# Shaping a minibinder against the toxin RelE

The target is the addiction module toxin RelE from the Microgenomates group: MARVEYYTSPDGKKPVEKFLKTCTPAQETKIIRQLQYIQEFGLTPAIPNLKKVQGTPLWELRILGRDNVRILCAPIRKDVILVLQIFIKKKMKTSKRELTLARRRYQEEVNQ

The starting design is a helical minibinder of 83 residues: SSKEFIENAEKLLEIVKNSESVEEAIKAVEEEIKKMKLKPAIFLGEQIVLDLKEGIEDDFAEEYRSEIIKMLEDLIERVKAAQ

The predicted pose of the binder on its target:
């Protein structure tokens, strides 16, 4: 069983949780359910719509539906998985900016 | 076990692919979940039901069905490759 935590900046801001509050109830429910799956079973091949981001320690979850919601996360400690970013992918290239941000947040966490 | 998960996922795929309608797929997945003992497989089946129901509400049912099929095929392949 893993703990799922949300990124908190060094000055205490919680941008991922703030974004989640802007989601519709349907979007939030789907996101929370997927994170519960990860919490219960860990980051395994059996997680639906999960992909490793090649060349990084990050994983990407695609939330099924018209909204094209994506979650970027990574293991940061034994049994702790950090949600680094949640975003809506509007175009193929949108992911590059979000990945860059998530990688920076990951480095902040592992360099503490 | 991975073998049991694959068997469960393959059955869910068969149901979603071959049901006459999305409504029939929902009912059949709900019945199949009752036969399952493996928690990850039960959770997967429950997620499929929720997604299919959302597809109906959004008037996007066949697109959701198609996405679920693709997800299950990829999932089964990934779990088999991890053996």
């Amino acid at each position: 069983m893993a703990r799922v935590e949300y990124y908190t900046s060094p000055d205490g801001k919680k941008p991922v949780e703030k974004f989640l509050k802007t989601c519709t109830p349907a979007q939030e429910t789907k996101i929370i359910r997927q994170l519960q799956y990860i919490q219960e079973f860990g980051l395994t091949p059996a997680i639906p719509n999960l992909k490793k981001v090649q060349g990084t320690p990050l994983w990407e979850l695609r939330i099924l539906g018209r909204d094209n919601v994506r979650i970027l996360c990574a293991p940061i400690r034994k049994d702790v998985i950090l949600v680094l970013q949640i975003f809506i992918k509007k175009k193929m290239k949108t992911s590059k900016r979000e990945l860059t941000l998530a990688r920076r947040r990951y480095q902040e966490e592992v360099n503490q | 076990s991975s073998k049991e998960f694959i068997e469960n996922a393959e059955k869910l795929l068969e149901i979603v692919k071959n049901s006459e309608s999305v409504e029939e797929a929902i009912k059949a997945v709900e019945e199949e979940i009752k036969k399952m003992k493996l928690k990850p497989a039960i959770f997967l089946g429950e997620q499929i039901v929720l997604d299919l129901k959302e597809g109906i509400e959004d008037d996007f049912a066949e697109e959701y069905r198609s996405e679920i099929i693709k997800m299950l095929e990829d999932l089964i392949e990934r779990v088999k490759a991890a053996q």

The site on RelE has a helical face bearing Lys30, Arg33, Tyr37 and Phe41, a loop around Pro45 and Ala46, and a stretch from Arg62 to Arg66. The binder's helix 3 lies mainly against the helical face, while helix 4 covers the other two regions.

All structures here are computed, and every outcome is a prediction drawn from a modeled interface, not a measurement. Each trial mutates the running best binder and is compared with it. Mutations carry forward only where stated.

## Helices 3 and 4 across the site

Trial 1 makes Leu50→Ala + Phe60→Tyr. Leu50, in helix 3, rests on target Arg33, and Phe60, in helix 4, on target Arg66. Predicted stability is about unchanged. Ala50 only grazes Arg33, while Tyr60 meets target Gly65 and Arg66, so a loss and a gain may cancel.

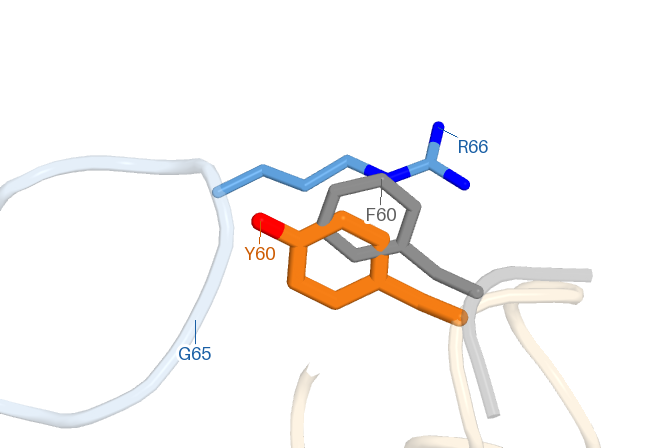
Phe60→Tyr beside target Gly65 and Arg66, with the old side chain gray, the new one orange and target residues blue. Dashes in these pictures mark polar contacts in a single prediction; the description keeps to bonds found in a majority of the models.

Trial 2 tests Phe60→Tyr alone, changing the ring against target Arg66. It outperforms the start in silico and becomes the running best. Tyr60 keeps the same partner, and its hydroxyl may suit these polar surroundings. By inference, Ala50 was a cost in trial 1.

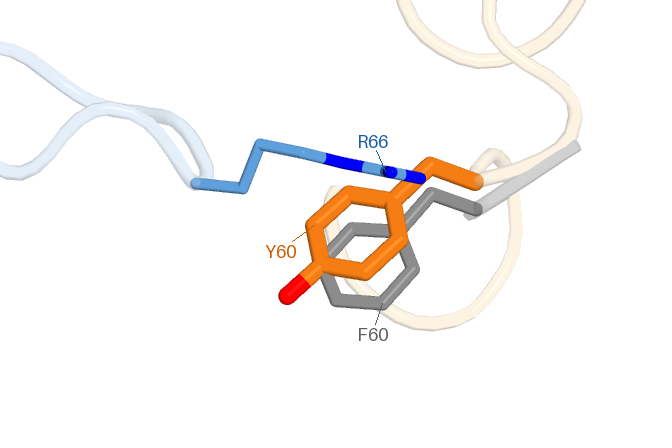
Phe60→Tyr beside target Arg66.

Trial 3 makes Phe43→Trp + Leu75→Val. Phe43, in helix 3, lies against target Arg33, Tyr37 and Phe41, and Leu75, in helix 4, against target Ala46. The pair is predicted to stabilize the complex and is kept. Trp43 also reaches target Gln36 and makes a backbone hydrogen bond to Arg33, while Val75 still meets Ala46. Either mutation could improve the fit.

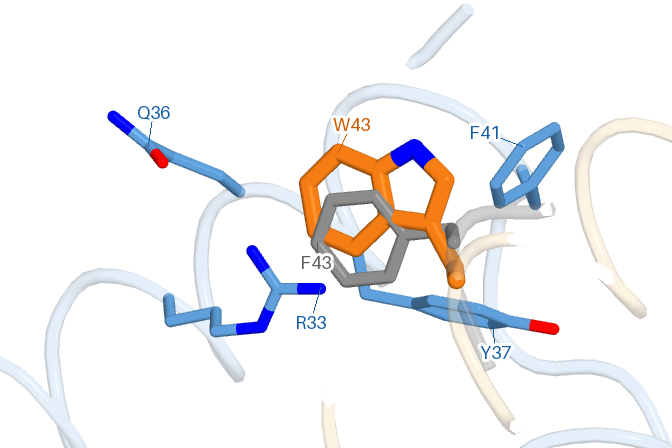
Phe43→Trp with target Arg33, Gln36, Tyr37 and Phe41.

Trial 4 makes Lys27→Glu + Pro40→Met. Lys27, in helix 2, has no lasting partner on RelE, while Pro40, in helix 3, touches target Phe41. This design outperforms the running best in silico and replaces it. Met40 spans target Phe41 and Ala46, and Glu27 stays unengaged. Flexible hydrophobic packing is a plausible cause, though neither mutation is isolated.

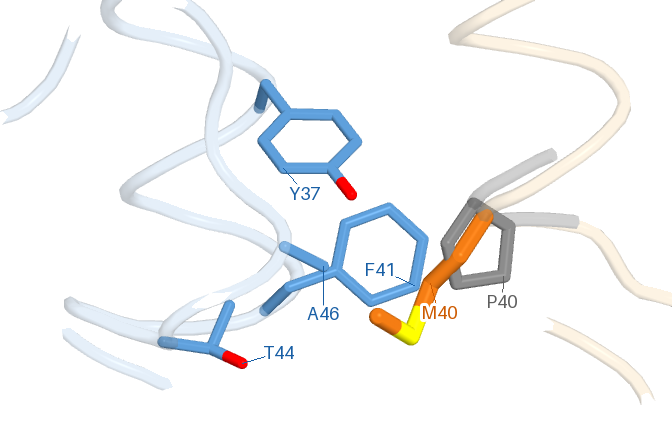
Pro40→Met with target Tyr37, Phe41, Thr44 and Ala46.

Trial 5, Tyr60→Ser + Ile68→Phe, changes helix 4 residues that touch target Arg66 and Leu64, respectively. It underperforms in silico. Both partners are retained, but serine may offer too little surface, or phenylalanine too much bulk.

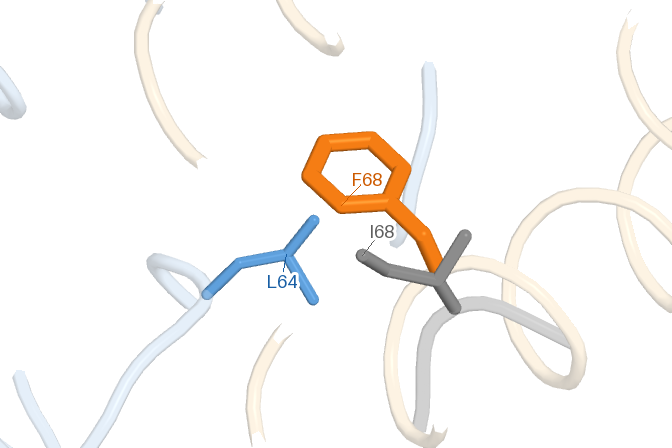
Ile68→Phe beside target Leu64.

## Around the target's Ala46 loop

Trial 6 makes Phe5→Tyr + Met40→Tyr. Phe5, in helix 1, touches target Ala46, and Met40 bridges target Phe41 and Ala46. Together the mutations are predicted to destabilize the complex. Tyr5 adds a hydrogen bond to the Ala46 backbone, but Tyr40 contacts only Phe41. The new bond may not repay disturbed packing.

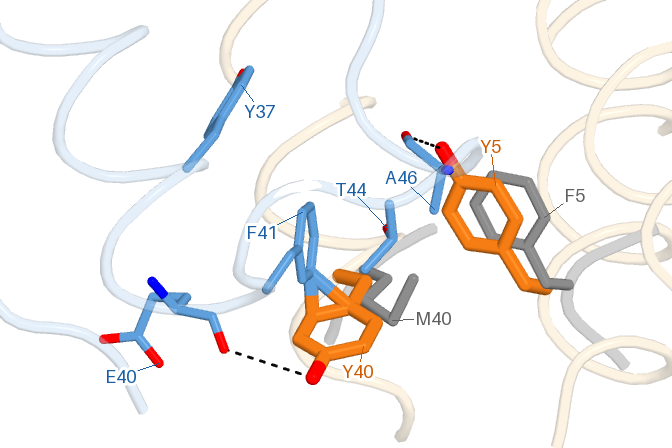
Phe5→Tyr + Met40→Tyr with target Tyr37, Glu40, Phe41, Thr44 and Ala46.

Trial 7 makes Val75→Ser + Arg78→Met in helix 4. Val75 sits against target Ala46, while Arg78 leans on target Pro45 and hydrogen-bonds to the backbone of target Pro45 and Ile47. In silico, the variant underperforms. Ser75 trades packing for a hydrogen bond to the Ala46 backbone, and Met78 hardly reaches Pro45. Losing arginine's hydrogen-bond donors probably matters, although serine may share the blame.

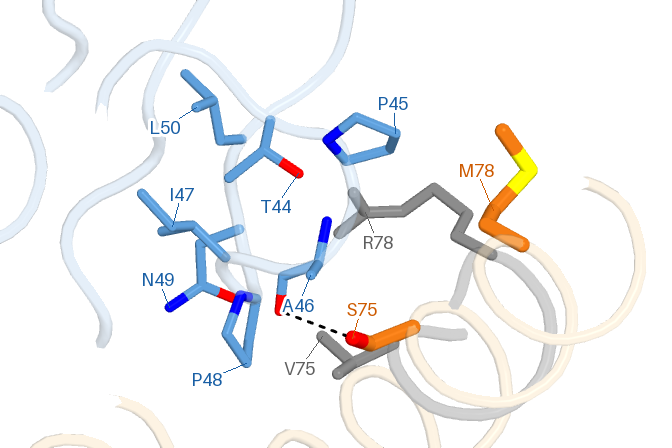
Val75→Ser + Arg78→Met with target residues Thr44 through Leu50.

Trial 8, Met40→Phe, replaces just the side chain spanning target Phe41 and Ala46. The predicted destabilization is large. Phe40 keeps both partners and adds target Tyr37, but binder Glu46 and Gln47 lose their bonds to target Arg33. A rigid ring may shift helix 3 where methionine can bend to fit.

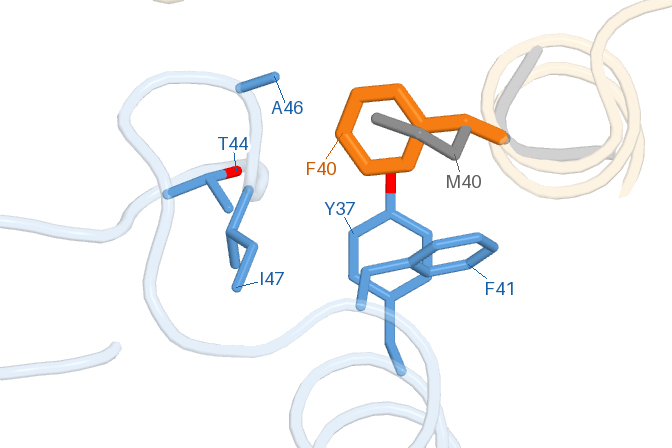
Met40→Phe with target Tyr37, Phe41, Thr44, Ala46 and Ile47.

## Salt bridges and the helix 1 contact

Trial 9, Glu46→Lys, reverses a helix 3 charge that pairs with target Arg33. It performs about as well as the running best in silico. Lys46 has no steady partner, but binder Asp51 now forms a salt bridge with Arg33, which may compensate.

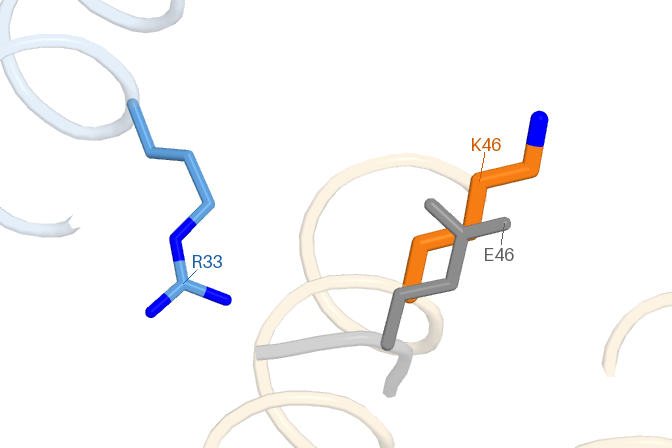
Glu46→Lys beside target Arg33.

Trial 10 makes Glu46→Ser + Glu67→Arg. Glu46 pairs with target Arg33, while Glu67, in helix 4, pairs with target Arg62 and touches target Leu64. The prediction is a destabilized complex. Ser46 disengages, and Arg67 gives up Arg62 but keeps Leu64 and hydrogen-bonds to the backbone of target Gly65. These contacts do not reveal which mutation is responsible.

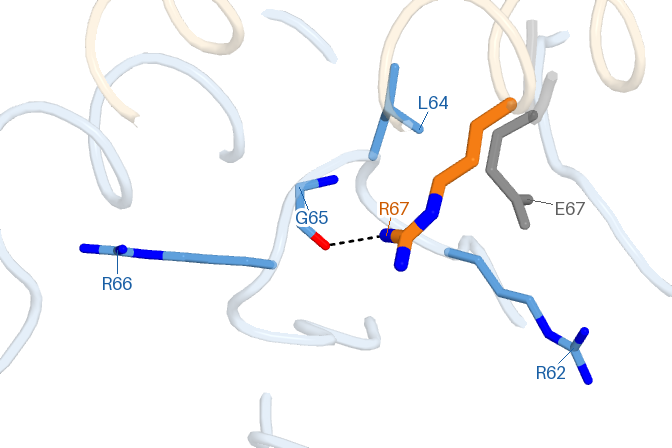
Glu67→Arg with target Arg62, Leu64, Gly65 and Arg66.

Trial 11, Phe5→Arg, replaces the helix 1 ring against target Ala46. It underperforms in silico. Arg5 merely brushes Ala46, and binder Asp51 and Glu67 also lose contact with target Leu64. A charged side chain is probably a poor cover for alanine's methyl group.

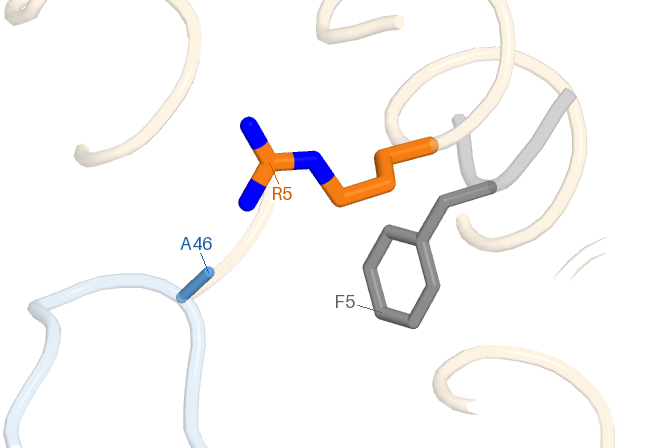
Phe5→Arg beside target Ala46.

## The target's helical face and its flanks

Trial 12, Gln47→Trp, changes a helix 3 residue that hydrogen-bonds to target Arg33. It is predicted to destabilize the complex. Trp47 spreads over target Arg33, Gln34, Tyr37 and Pro48, but the hydrogen bond disappears and binder Ile68 leaves target Leu64. The indole may be too bulky here despite its wider contact.

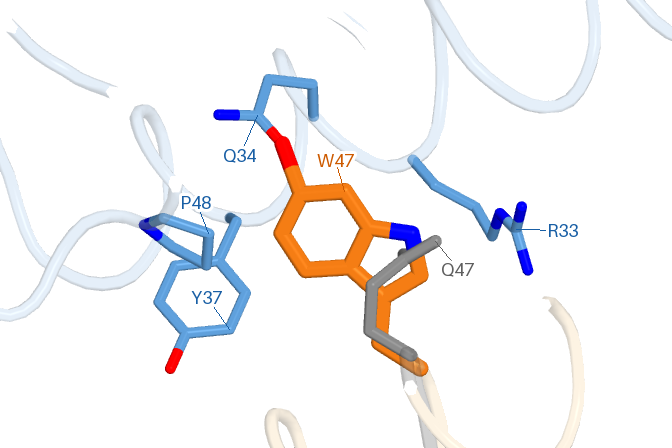
Gln47→Trp with target Arg33, Gln34, Tyr37 and Pro48.

Trial 13, Trp43→Phe, restores the original residue where tryptophan currently rests on target Arg33 and Tyr37. Predicted stability holds level, and Trp43 stays. Phe43 covers both residues and target Phe41, so either ring seems sufficient. This hints that Val75 contributed in trial 3, although the background has since changed.

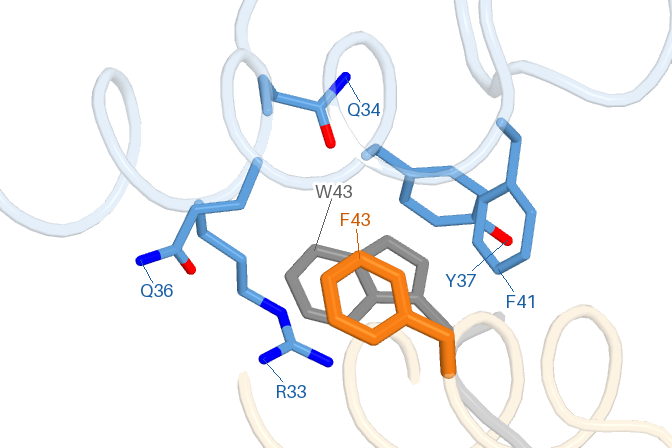
Trp43→Phe with target Arg33, Gln34, Gln36, Tyr37 and Phe41.

Trial 14, Glu67→Lys, alters the residue that pairs with target Arg62 and touches target Leu64. In silico it roughly ties the running best. Lys67 retains only Leu64, suggesting that the salt bridge adds little.

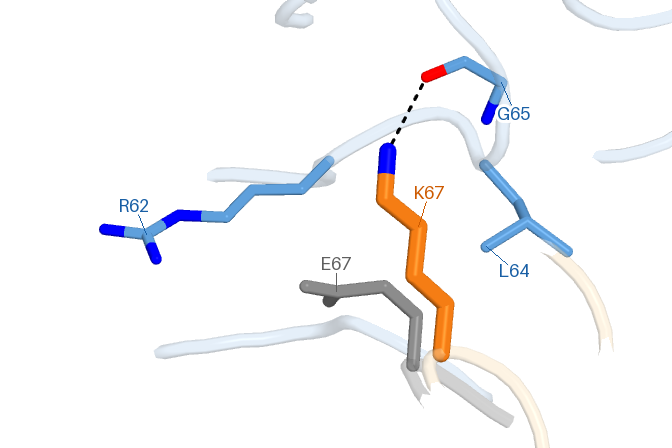
Glu67→Lys with target Arg62, Leu64 and Gly65.

Trial 15, Glu54→Asp, shortens the helix 3 acid that lies against target Lys30 in a salt bridge. The predicted effect is neutral. Asp54 preserves both packing and charge pairing, so the extra length appears unnecessary.

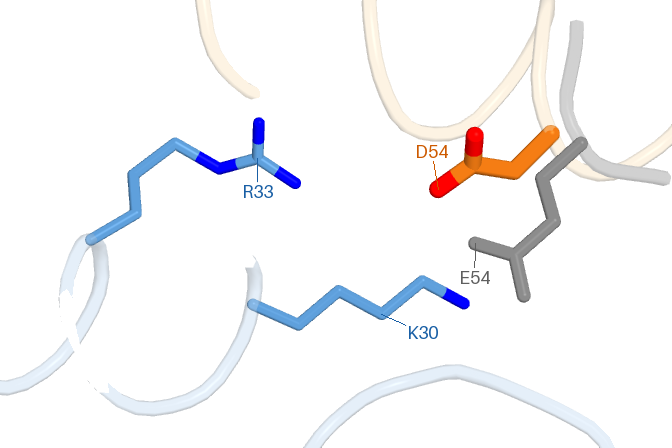
Glu54→Asp with target Lys30 and Arg33.

Trial 16 makes Met40→Glu + Val79→Leu. Met40 touches target Phe41 and Ala46, and Val79, in helix 4, touches target Pro45 and Ala46. The pair underperforms by a wide margin in silico. Leu79 keeps its partners, but Glu40 loses Ala46 and binder Arg78 no longer rests against Pro45. A carboxylate in a hydrophobic spot is a likely cost, and leucine may also crowd the loop.

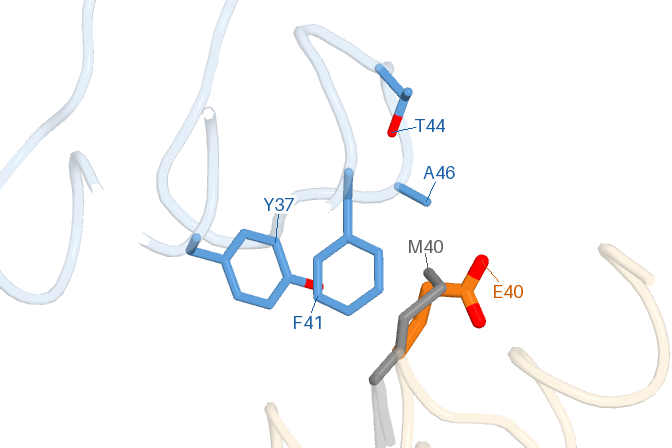
Met40→Glu with target Tyr37, Phe41, Thr44 and Ala46.

## The binder's loop before helix 4

Trial 17, Asp59→Gly, changes a loop residue with no persistent target contact. It is predicted to stabilize the complex and is kept. Gly59 also stays clear of RelE, but binder Glu63 gains a salt bridge with target Arg66 and binder Tyr64 packs against that arginine, while binder Ile68 leaves target Leu64. Glycine's backbone freedom may let helix 4 settle differently.

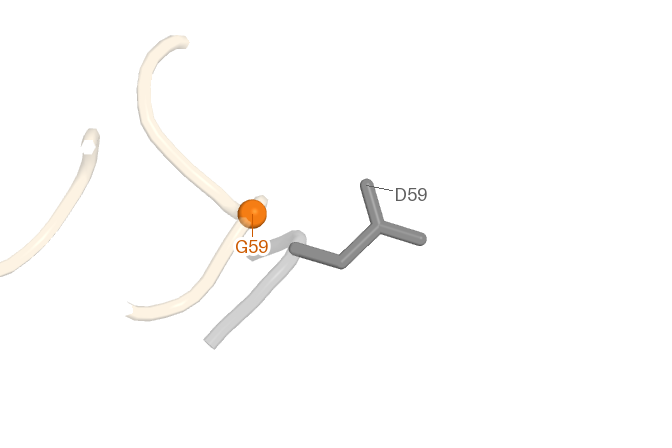
Asp59→Gly, with no target residue near enough to draw.

## The whole interface

The overall best carries Lys27→Glu + Pro40→Met + Phe43→Trp + Asp59→Gly + Phe60→Tyr + Leu75→Val. It far outperforms the start in silico, and its interface is confidently predicted.

Its sequence is: SSKEFIENAEKLLEIVKNSESVEEAIEAVEEEIKKMKLKMAIWLGEQIVLDLKEGIEDGYAEEYRSEIIKMLEDVIERVKAAQ

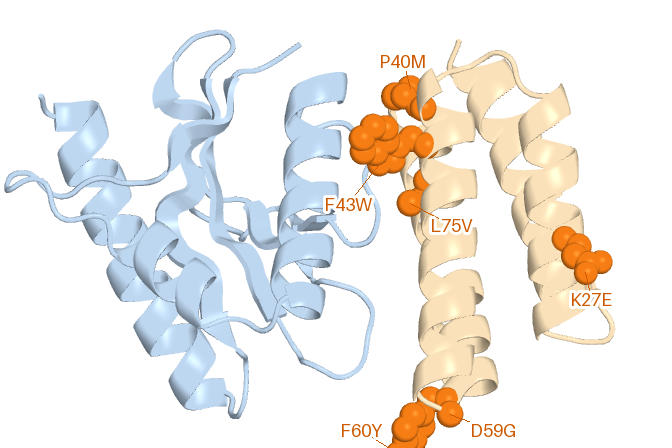
The final complex, with the target pale blue, the binder pale orange and side chains that differ from the start as orange spheres.

Against RelE's helical face, the predictions favor a flexible hydrophobic methionine at binder position 40 and either tryptophan or phenylalanine at 43, with Gln47 and probably Leu50 meeting target Arg33. Around the target's Ala46 loop, they favor keeping nonpolar Phe5, Val75 and Val79, with Arg78 bonding to the backbone, although the evidence for positions 75, 78 and 79 comes from paired mutations. Near target Arg66, they favor Tyr60 preceded by glycine.

The binder's acids are more negotiable: position 46 or 67 individually tolerates lysine, and 54 tolerates aspartate. The predictions argue against aromatic rings and probably negative charge at 40, arginine at 5, and a bulky ring at 47, even where the larger side chain touches more of the target.